# Reshaping a nanobody against a peptidylprolyl isomerase

The target is a eukaryotic peptidylprolyl isomerase, an enzyme that interconverts the cis and trans forms of peptide bonds preceding proline. The site combines an aromatic-rich pocket, formed by strands and a helix, with the surrounding loops.

Target sequence: MGVTKTIIKEGSGEKPKPGQTVVIEYTGWLKDASKSDKKGNKFDSSVGRGDFEVKIGVGQVIRGWDEGVTQMRVGEKATLDISRLNSPGTDSMPSDFGYGARGFPGHIPANADLMFDVELKDLK

Starting nanobody: EVQLVESGGGVVQPGGSLRLSCAASGFDFGLDTMAWYRQAAGIERELIASINTVNNTFYVDSVKGRFTISRDNSENTMYLQMNSLRAEDTGLYYCARISLVFVLHFYWGQGTLVTVSS

Here is the predicted structure of the unmutated complex.
């Protein structure tokens, strides 16, 4: 399994079903094994900009989110430690420009591992 | 509906400057990485500059030191300041919205033409 979830705050609600819309707050970092929390350079965040809404479990987000977030309960905050097997693949991000094995220039190196903090706030 | 509208292109002499604008609507501008792409005749679009949701910027080597990407989230507008323009900068300049988390991700503007000629 290319994603490991570590709970920061327990949730008490239901888990999302595939195809269900989740309401999420997140921050993403490049993984840096030299750091105690493995959080290197921040590359993305929804904090302060409104919650992120997406259908989960259906390939609309990176695989590590589809696998990790569907294991969370509403109210849960967790860290997702994502290997490149469950991160944006070489052929999938962004597909129009062939950024696969090369990552996304300037922001995501080729074959990058990722750390995300995710709070599952609601299901719709 | 997502809309990206580029403006500011034109004809300029080598060494001149232009400022491109991309007015965005239909999404939360600050939640996405935004970018400028350039397409010269007979060539595929190429990324030239981008700015992510935490304001980190990237430039390809050919424009570093001459071009500056910026954005104003209160006006939902991204800019490209182009200085010291060269003939090889001629092309159609596109604004793009890019999601680094989504696998479905691209919205494009119509492009604004920049011609650098003496």
């Amino acid at each position: 399994m290319g994603v490991t979830k570590t709970i920061i705050k327990e949730g008490s609600g239901e888990k999302p079903k595939p195809g269900q819309t989740v309401v999420i707050e997140y921050t993403g970092w490049l993984k840096d094994a030299s750091k105690s929390d493995k959080k290197g350079n921040k590359f993305d965040s929804s904090v302060g900009r409104g919650d992120f809404e997406v259908k989960i479990g259906v390939g609309q987000v990176i695989r590590g989110w589809d696998e990790g977030v569907t294991q969370m309960r509403v109210g849960e905050k967790a860290t997702l430690d994502i290997s490149r097997l469950n991160s944006p693949g070489t052929d999938s991000m962004p597909s129009d420009f062939g950024y696969g094995a090369r990552g996304f220039p300037g922001h995501i190196p080729a074959n990058a591992d990722l750390m995300f903090d995710v709070e599952l706030k609601d299901l719709k | 509906e997502v809309q990206l509208v580029e403006s500011g292109g034109g004809v300029v002499q080598p060494g001149g400057s232009l400022r491109l604008s991309c007015a965005a609507s239909g999404f939360d501008f600050g939640l996405d990485t935004m970018a400028w792409y350039r397409q010269a005749a007979g060539i595929e679009r190429e990324l030239i500059a981008s700015i992510n949701t935490v304001n980190n910027t990237f430039y390809v080597d050919s424009v570093k030191g001459r071009f500056t990407i910026s954005r104003d989230n209160s006006e939902n507008t991204m800019y490209l300041q182009m200085n010291s323009l060269r003939a090889e900068d001629t092309g159609l300049y596109y604004c793009a919205r890019i999601s680094l988390v989504f696998v479905l991700h691209f919205y494009w503007g119509q492009g604004t033409l920049v011609t650098v000629s003496s």

Numbering is sequential along each chain, without an antibody scheme. Every complex here is modeled, so structures and binding outcomes alike are predictions rather than measurements. Each step makes replacements in the parent sequence, the best nanobody so far.

## Step 1

Q: In CDR3, Phe102 rests against target Phe52 and Val54. What does changing Phe102 to Arg do?

A: Predicted binding is much stronger, and this becomes the parent sequence. Arginine keeps both contacts and adds a hydrogen bond to the backbone of target Glu53. Its long chain probably supplies the packing while its polar tip engages the strand.

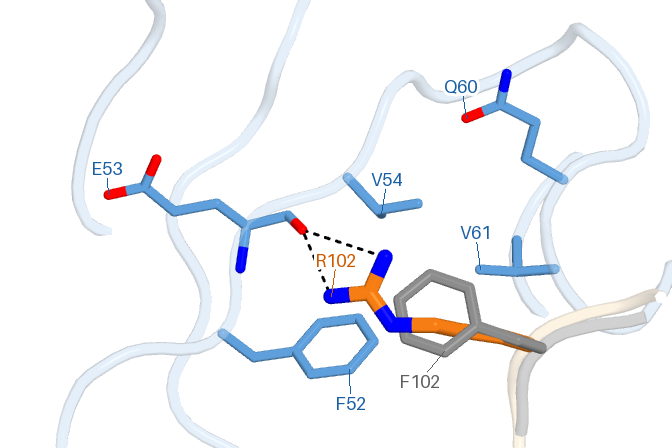
Phe102 to Arg, with the old side chain gray, the new one orange, and target residues including Phe52, Glu53 and Val54 blue. Here and below, any dashes link polar atoms that lie close in one sampled model; the description keeps to bonds found in a majority of the models.

## Step 2

Q: The backbone of Gly30 in CDR1 hydrogen-bonds to target Arg49, and Ser50 in CDR2 to target His107. What follows from Gly30 to Glu with Ser50 to Gly?

A: The variant is far less likely to bind, by the model, and has no reliable placement. Losing glycine's flexibility or serine's hydroxyl could be responsible, but the effects cannot be separated.

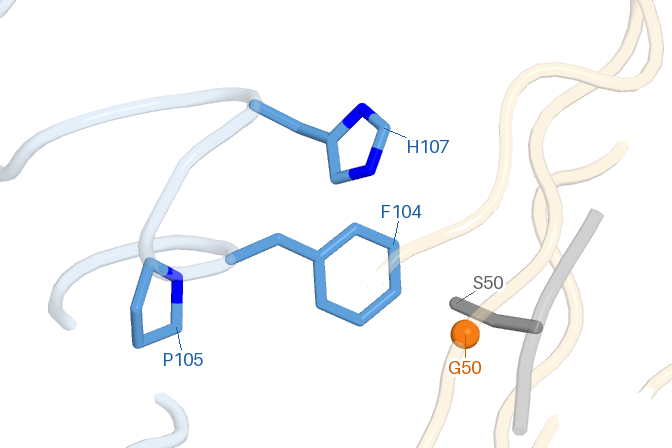
Ser50 to Gly beside target Phe104, Pro105 and His107.

## Step 3

Q: Ser99 in CDR3 has no consistent target contact. Does Ser99 to Asn matter?

A: Predicted binding is essentially unchanged, and serine stays. Asparagine only grazes target Phe52, probably too lightly to contribute.

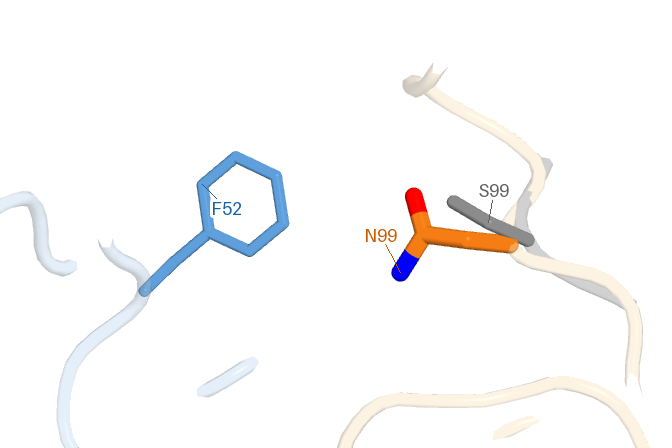
Ser99 to Asn near target Phe52.

## Step 4

Q: The binder's Val54, in CDR2, lies against target Lys42, Phe43 and Asp44. How does Val54 to Thr fare?

A: Predicted binding is much weaker, with no dependable bound arrangement. Threonine has nearly valine's shape but trades a methyl for a hydroxyl, suggesting that this patch needs a nonpolar partner.

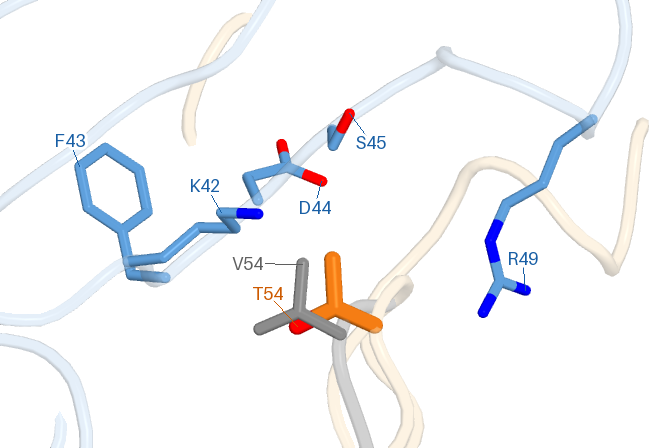
Val54 to Thr beside target Lys42, Phe43 and Asp44.

## Step 5

Q: Leu31 in CDR1 touches target Ser46 and Arg49. Val101 in CDR3 sits among target Tyr26, Phe52, Trp65 and Phe116, pairing backbones with target Ile62. What about Leu31 to Val with Val101 to Tyr?

A: By the model, binding is far less likely, and the nanobody's position becomes uncertain. Valine may fall short of the target loop, and tyrosine may crowd the pocket; this step cannot apportion the loss.

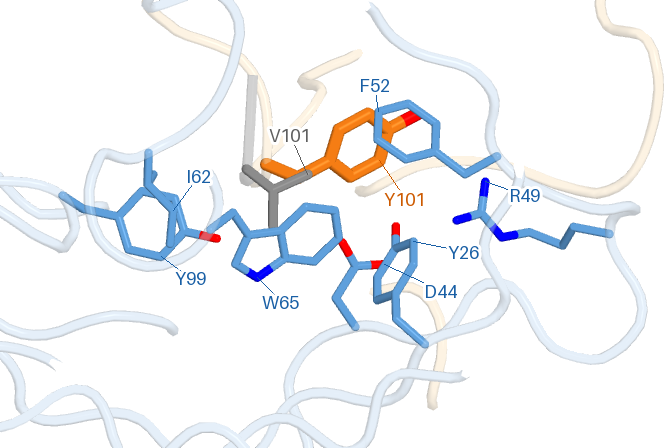
Val101 to Tyr among target Tyr26, Phe52, Ile62 and Trp65.

## Step 6

Q: The binder's Val54 contacts target Lys42, Phe43 and the acidic Asp44. What happens with Val54 to Lys?

A: The replacement makes predicted binding much weaker, and no clear complex emerges. Lysine could attract target Asp44, but also repel target Lys42. Together with threonine, it points to a preference for a compact nonpolar side chain.

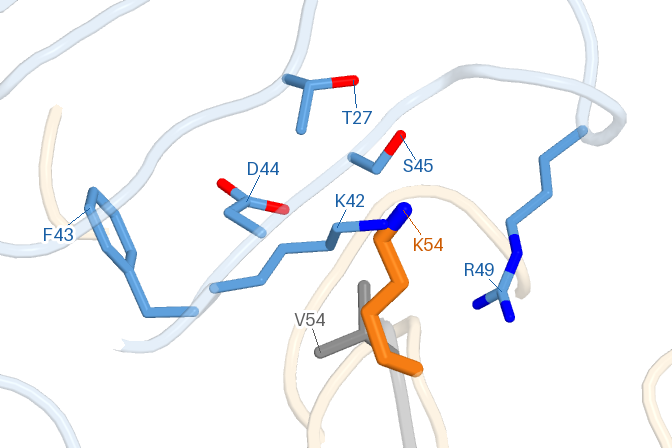
Val54 to Lys, overlaid on the parent's pose, near target Lys42, Phe43 and Asp44.

## Step 7

Q: Ile98 in CDR3 leans on target Phe104. What is the effect of Ile98 to Tyr?

A: This design is far more likely to bind, by the model, and becomes the parent sequence. Tyrosine keeps that contact, while binder Leu100 gains one with target His107. A broad ring plausibly meets the phenylalanine better and helps seat CDR3.

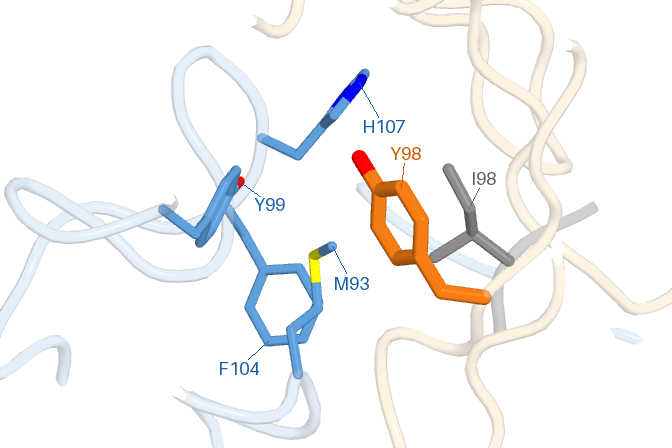
Ile98 to Tyr near target Tyr99, Phe104 and His107.

## Step 8

Q: Binder Leu31 now touches target Ser46, Arg49 and Phe52. How does Leu31 to Ser compare?

A: Predicted binding is much weaker. Serine hydrogen-bonds to target Arg49, and binder Asn56 gains a bond to the backbone of target Lys42. These polar contacts, which compete with water, apparently cannot repay the loss of leucine's packing.

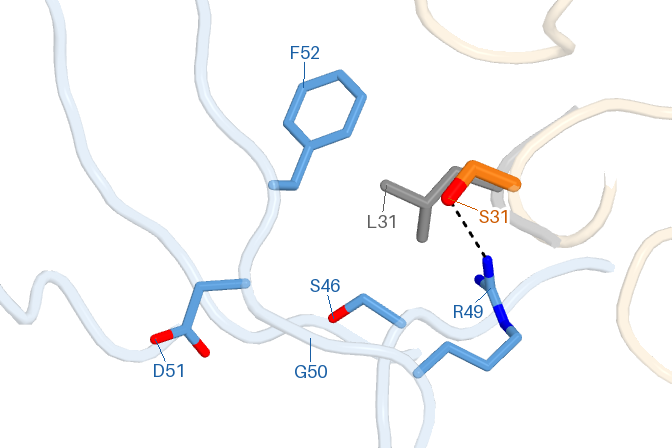
Leu31 to Ser beside target Ser46, Arg49 and Phe52.

## Step 9

Q: In CDR3, Ser99 now brushes target Phe104, while Val103 lies against target Gln60 and Val61, pairing backbones with the former. What comes of Ser99 to Leu with Val103 to Thr?

A: The model finds binding far less likely and cannot place the nanobody reliably. Leucine's bulk might distort the loop, or threonine's hydroxyl might suit target Val61 poorly. Neither replacement is tested alone.

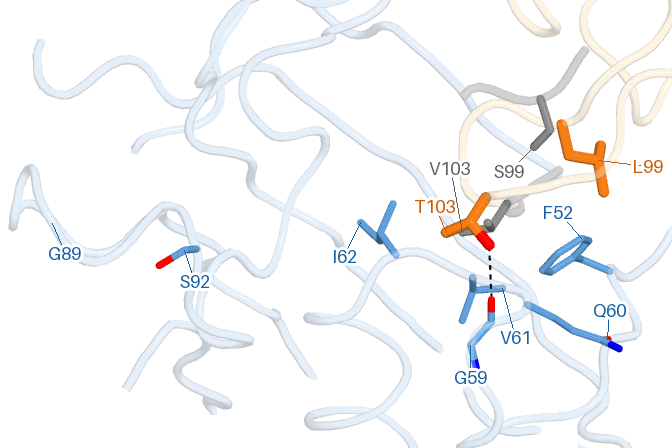
Val103 to Thr and Ser99 to Leu near target Phe52, Gln60 and Val61.

## Step 10

Q: Phe106 in CDR3 meets target Phe97. What does Phe106 to Arg change?

A: Much weaker predicted binding follows. Arginine finds no lasting partner, and binder Leu100 loses contact with target Ile108. Unlike at position 102, arginine fails to preserve the ring's packing, which probably explains the difference.

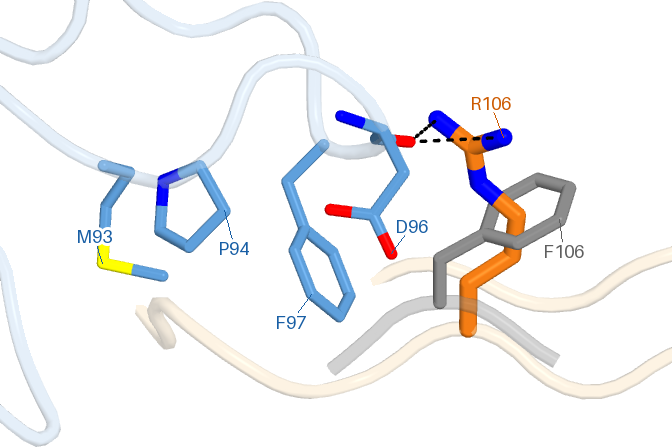
Phe106 to Arg near target Met93, Asp96 and Phe97.

## Step 11

Q: Asp28 in CDR1 makes no regular target contact, and Phe58 in CDR2 covers target Pro105 and Gly106. How does Asp28 to Asn with Phe58 to Val perform?

A: Predicted binding is stronger, and both replacements enter the parent sequence. Asparagine hydrogen-bonds to the backbone of target Arg49, while valine touches target Gly106 and His107. Unlike aspartate, asparagine can donate a side-chain hydrogen bond, which may help, though neither replacement earns the credit alone.

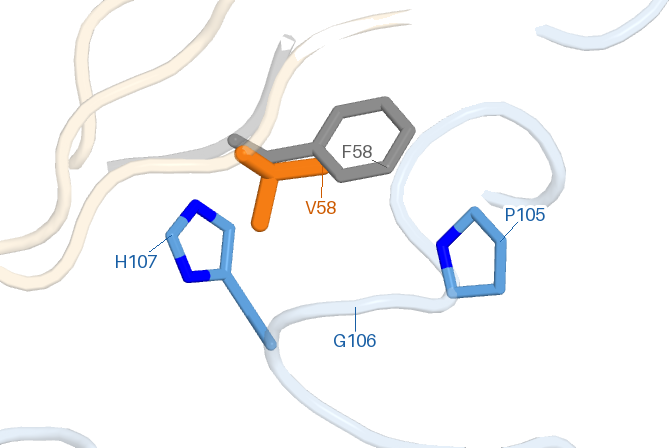
Phe58 to Val beside target Pro105, Gly106 and His107.

## Step 12

Q: Binder Ser50 hydrogen-bonds to target His107. What results from Ser50 to Tyr?

A: The variant is less likely to bind, by the model. Tyrosine presses against that histidine and bonds to its side chain and backbone, but binder Asn52 loses its own bond to it. The larger residue seems to disturb its neighbor.

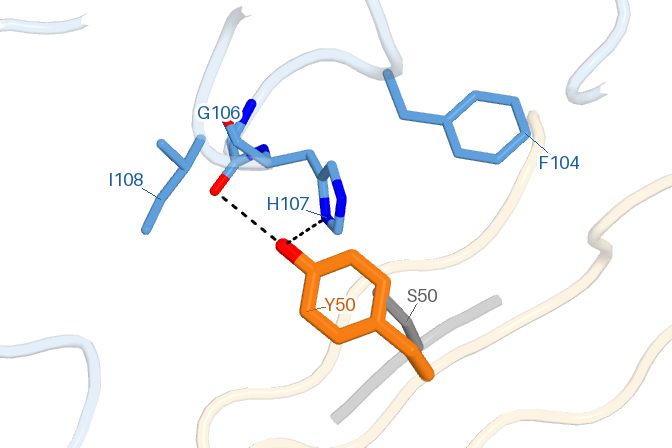
Ser50 to Tyr near target Phe104, His107 and Ile108.

## Step 13

Q: Asn52 in CDR2 hydrogen-bonds to target His107 and the backbone of target Phe43, while binder Phe106 contacts target Phe97. What about Asn52 to Ala with Phe106 to Trp?

A: Predicted binding is far weaker. Alanine still touches the histidine and tryptophan keeps the aromatic contact, but asparagine's bonds vanish. Binder Thr53 also loses its bond to the backbone of target Ser45, and binder Val101 its contact with target Tyr26. The broken polar network is a likely cause, although tryptophan may contribute.

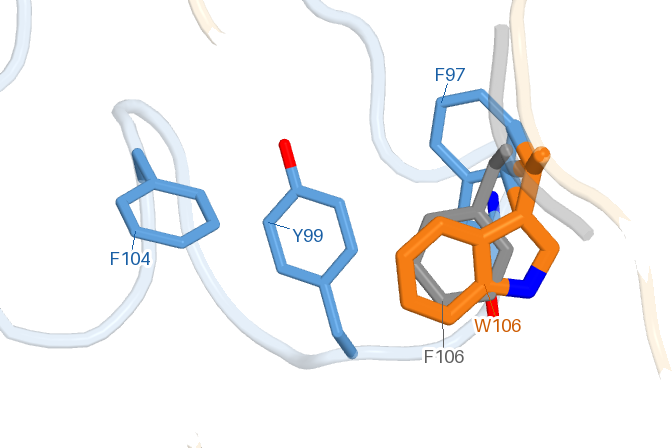
Phe106 to Trp near target Phe97, Tyr99 and Phe104.

## Step 14

Q: Binder Val101 occupies the pocket of target Tyr26, Phe52, Trp65 and Phe116. What does Val101 to Tyr do alone?

A: It makes binding far less likely, by the model, and leaves no trustworthy complex. The pocket is aromatic but probably cannot accommodate tyrosine at this backbone position. This replacement could account for step 5 by itself.

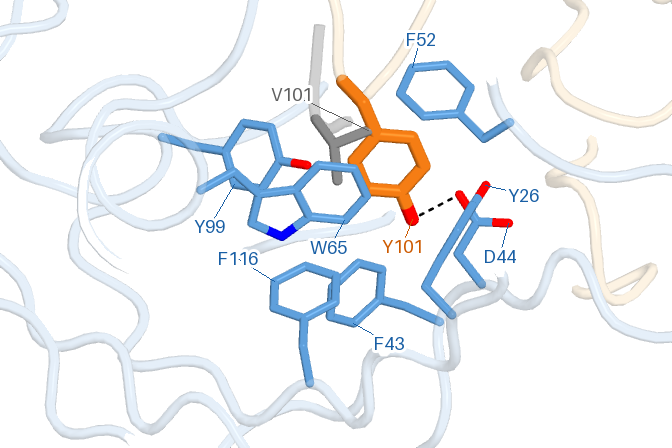
Val101 to Tyr among target Tyr26, Phe52, Trp65 and Phe116.

## Step 15

Q: Thr57 in CDR2 skims target His107, and binder Val101 sits in the aromatic pocket. What follows from Thr57 to Leu with Val101 to Glu?

A: Predicted binding is much weaker, and the bound orientation is unresolved. Burying a charge among aromatic rings is probably costly, though an effect of leucine cannot be excluded.

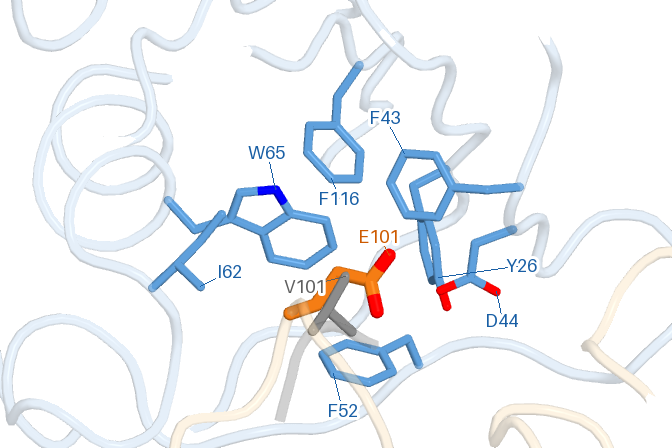
Val101 to Glu among target Tyr26, Phe52, Trp65 and Phe116.

## Step 16

Q: Thr33 in CDR1 lightly touches target His107, and binder Phe106 rests on target Phe97. How does Thr33 to Asp with Phe106 to Ile fare?

A: By the model, this variant is much less likely to bind. Isoleucine retains the contact, but aspartate lands near the similarly negative target Asp44. Repulsion, the smaller surface of isoleucine, or both may be responsible.

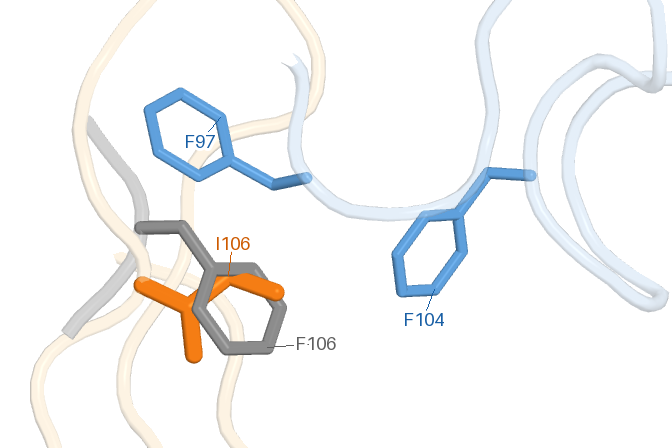
Phe106 to Ile beside target Phe97 and Phe104.

## Step 17

Q: Binder Asn52 bridges target Phe43 and His107 through hydrogen bonds. What happens with Asn52 to Pro?

A: Predicted binding becomes much weaker. Proline touches the histidine but forms neither bond, and binder Leu31 loses contact with target Phe52. As with alanine, the missing amide probably matters, and proline may also strain the loop.

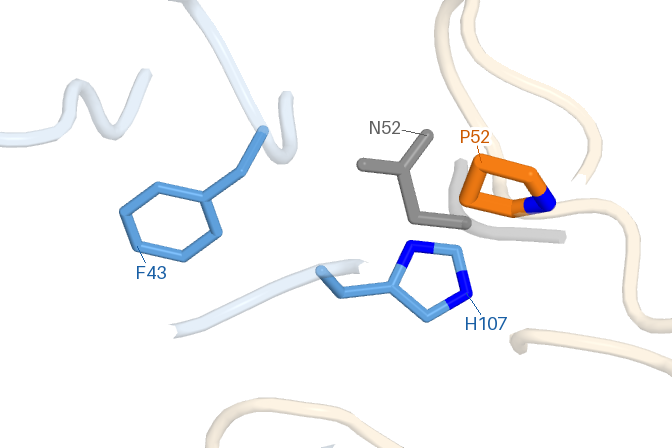
Asn52 to Pro near target Phe43 and His107.

## Step 18

Q: Binder Val58 lies against target Gly106 and His107. What is the effect of Val58 to Tyr?

A: Predicted binding stays about the same, so valine remains. Tyrosine covers target Pro105 and Gly106, as phenylalanine does before step 11. This position appears to accept either a ring or a small branched side chain.

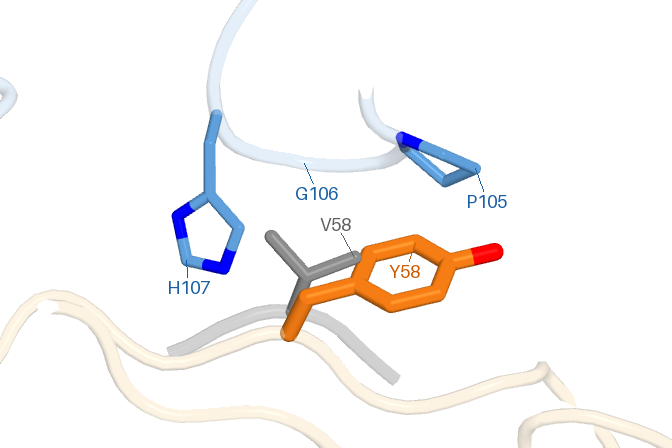
Val58 to Tyr beside target Pro105, Gly106 and His107.

## What the target wants

The best design comes from step 11 and carries Asp28 to Asn, Phe58 to Val, Ile98 to Tyr and Phe102 to Arg. Its predicted binding is much stronger than the starting nanobody's, and its interface is modeled with confidence.

Best sequence: EVQLVESGGGVVQPGGSLRLSCAASGFNFGLDTMAWYRQAAGIERELIASINTVNNTVYVDSVKGRFTISRDNSENTMYLQMNSLRAEDTGLYYCARYSLVRVLHFYWGQGTLVTVSS

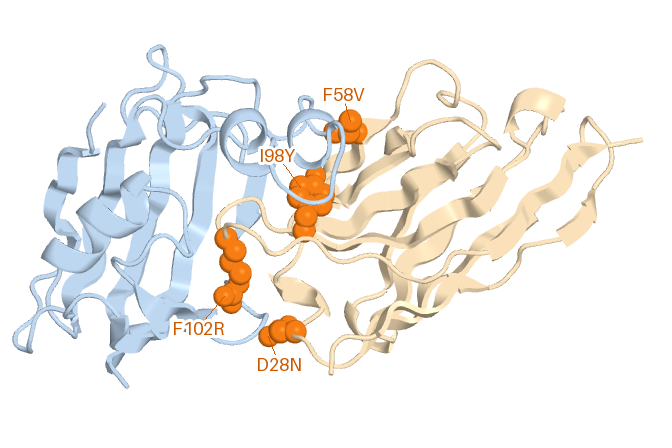
The whole final complex, with the target pale blue, the binder pale orange and side chains that differ from the start as orange spheres.

In CDR3, the predictions favor a compact, nonpolar Val101 in the aromatic pocket, with its backbone and that of binder Val103 bonded to target Ile62 and Gln60, respectively. They favor aromatic rings at binder positions 98 and 106, facing target Phe104 and Phe97, and an arginine at 102 that both packs and hydrogen-bonds.

In CDR1 and CDR2, they favor nonpolar Leu31 and Val54, alongside small polar Ser50 and Asn52 directed at target His107. Binder Asn28 may help, while position 58 allows some variety.

The predictions argue against bulk, and probably charge, in the pocket, as well as polar side chains at binder positions 31, 54 or 106, and possibly an acid near target Asp44. They also disfavor a new hydrogen bond that comes at the expense of existing packing or a neighbor's bond.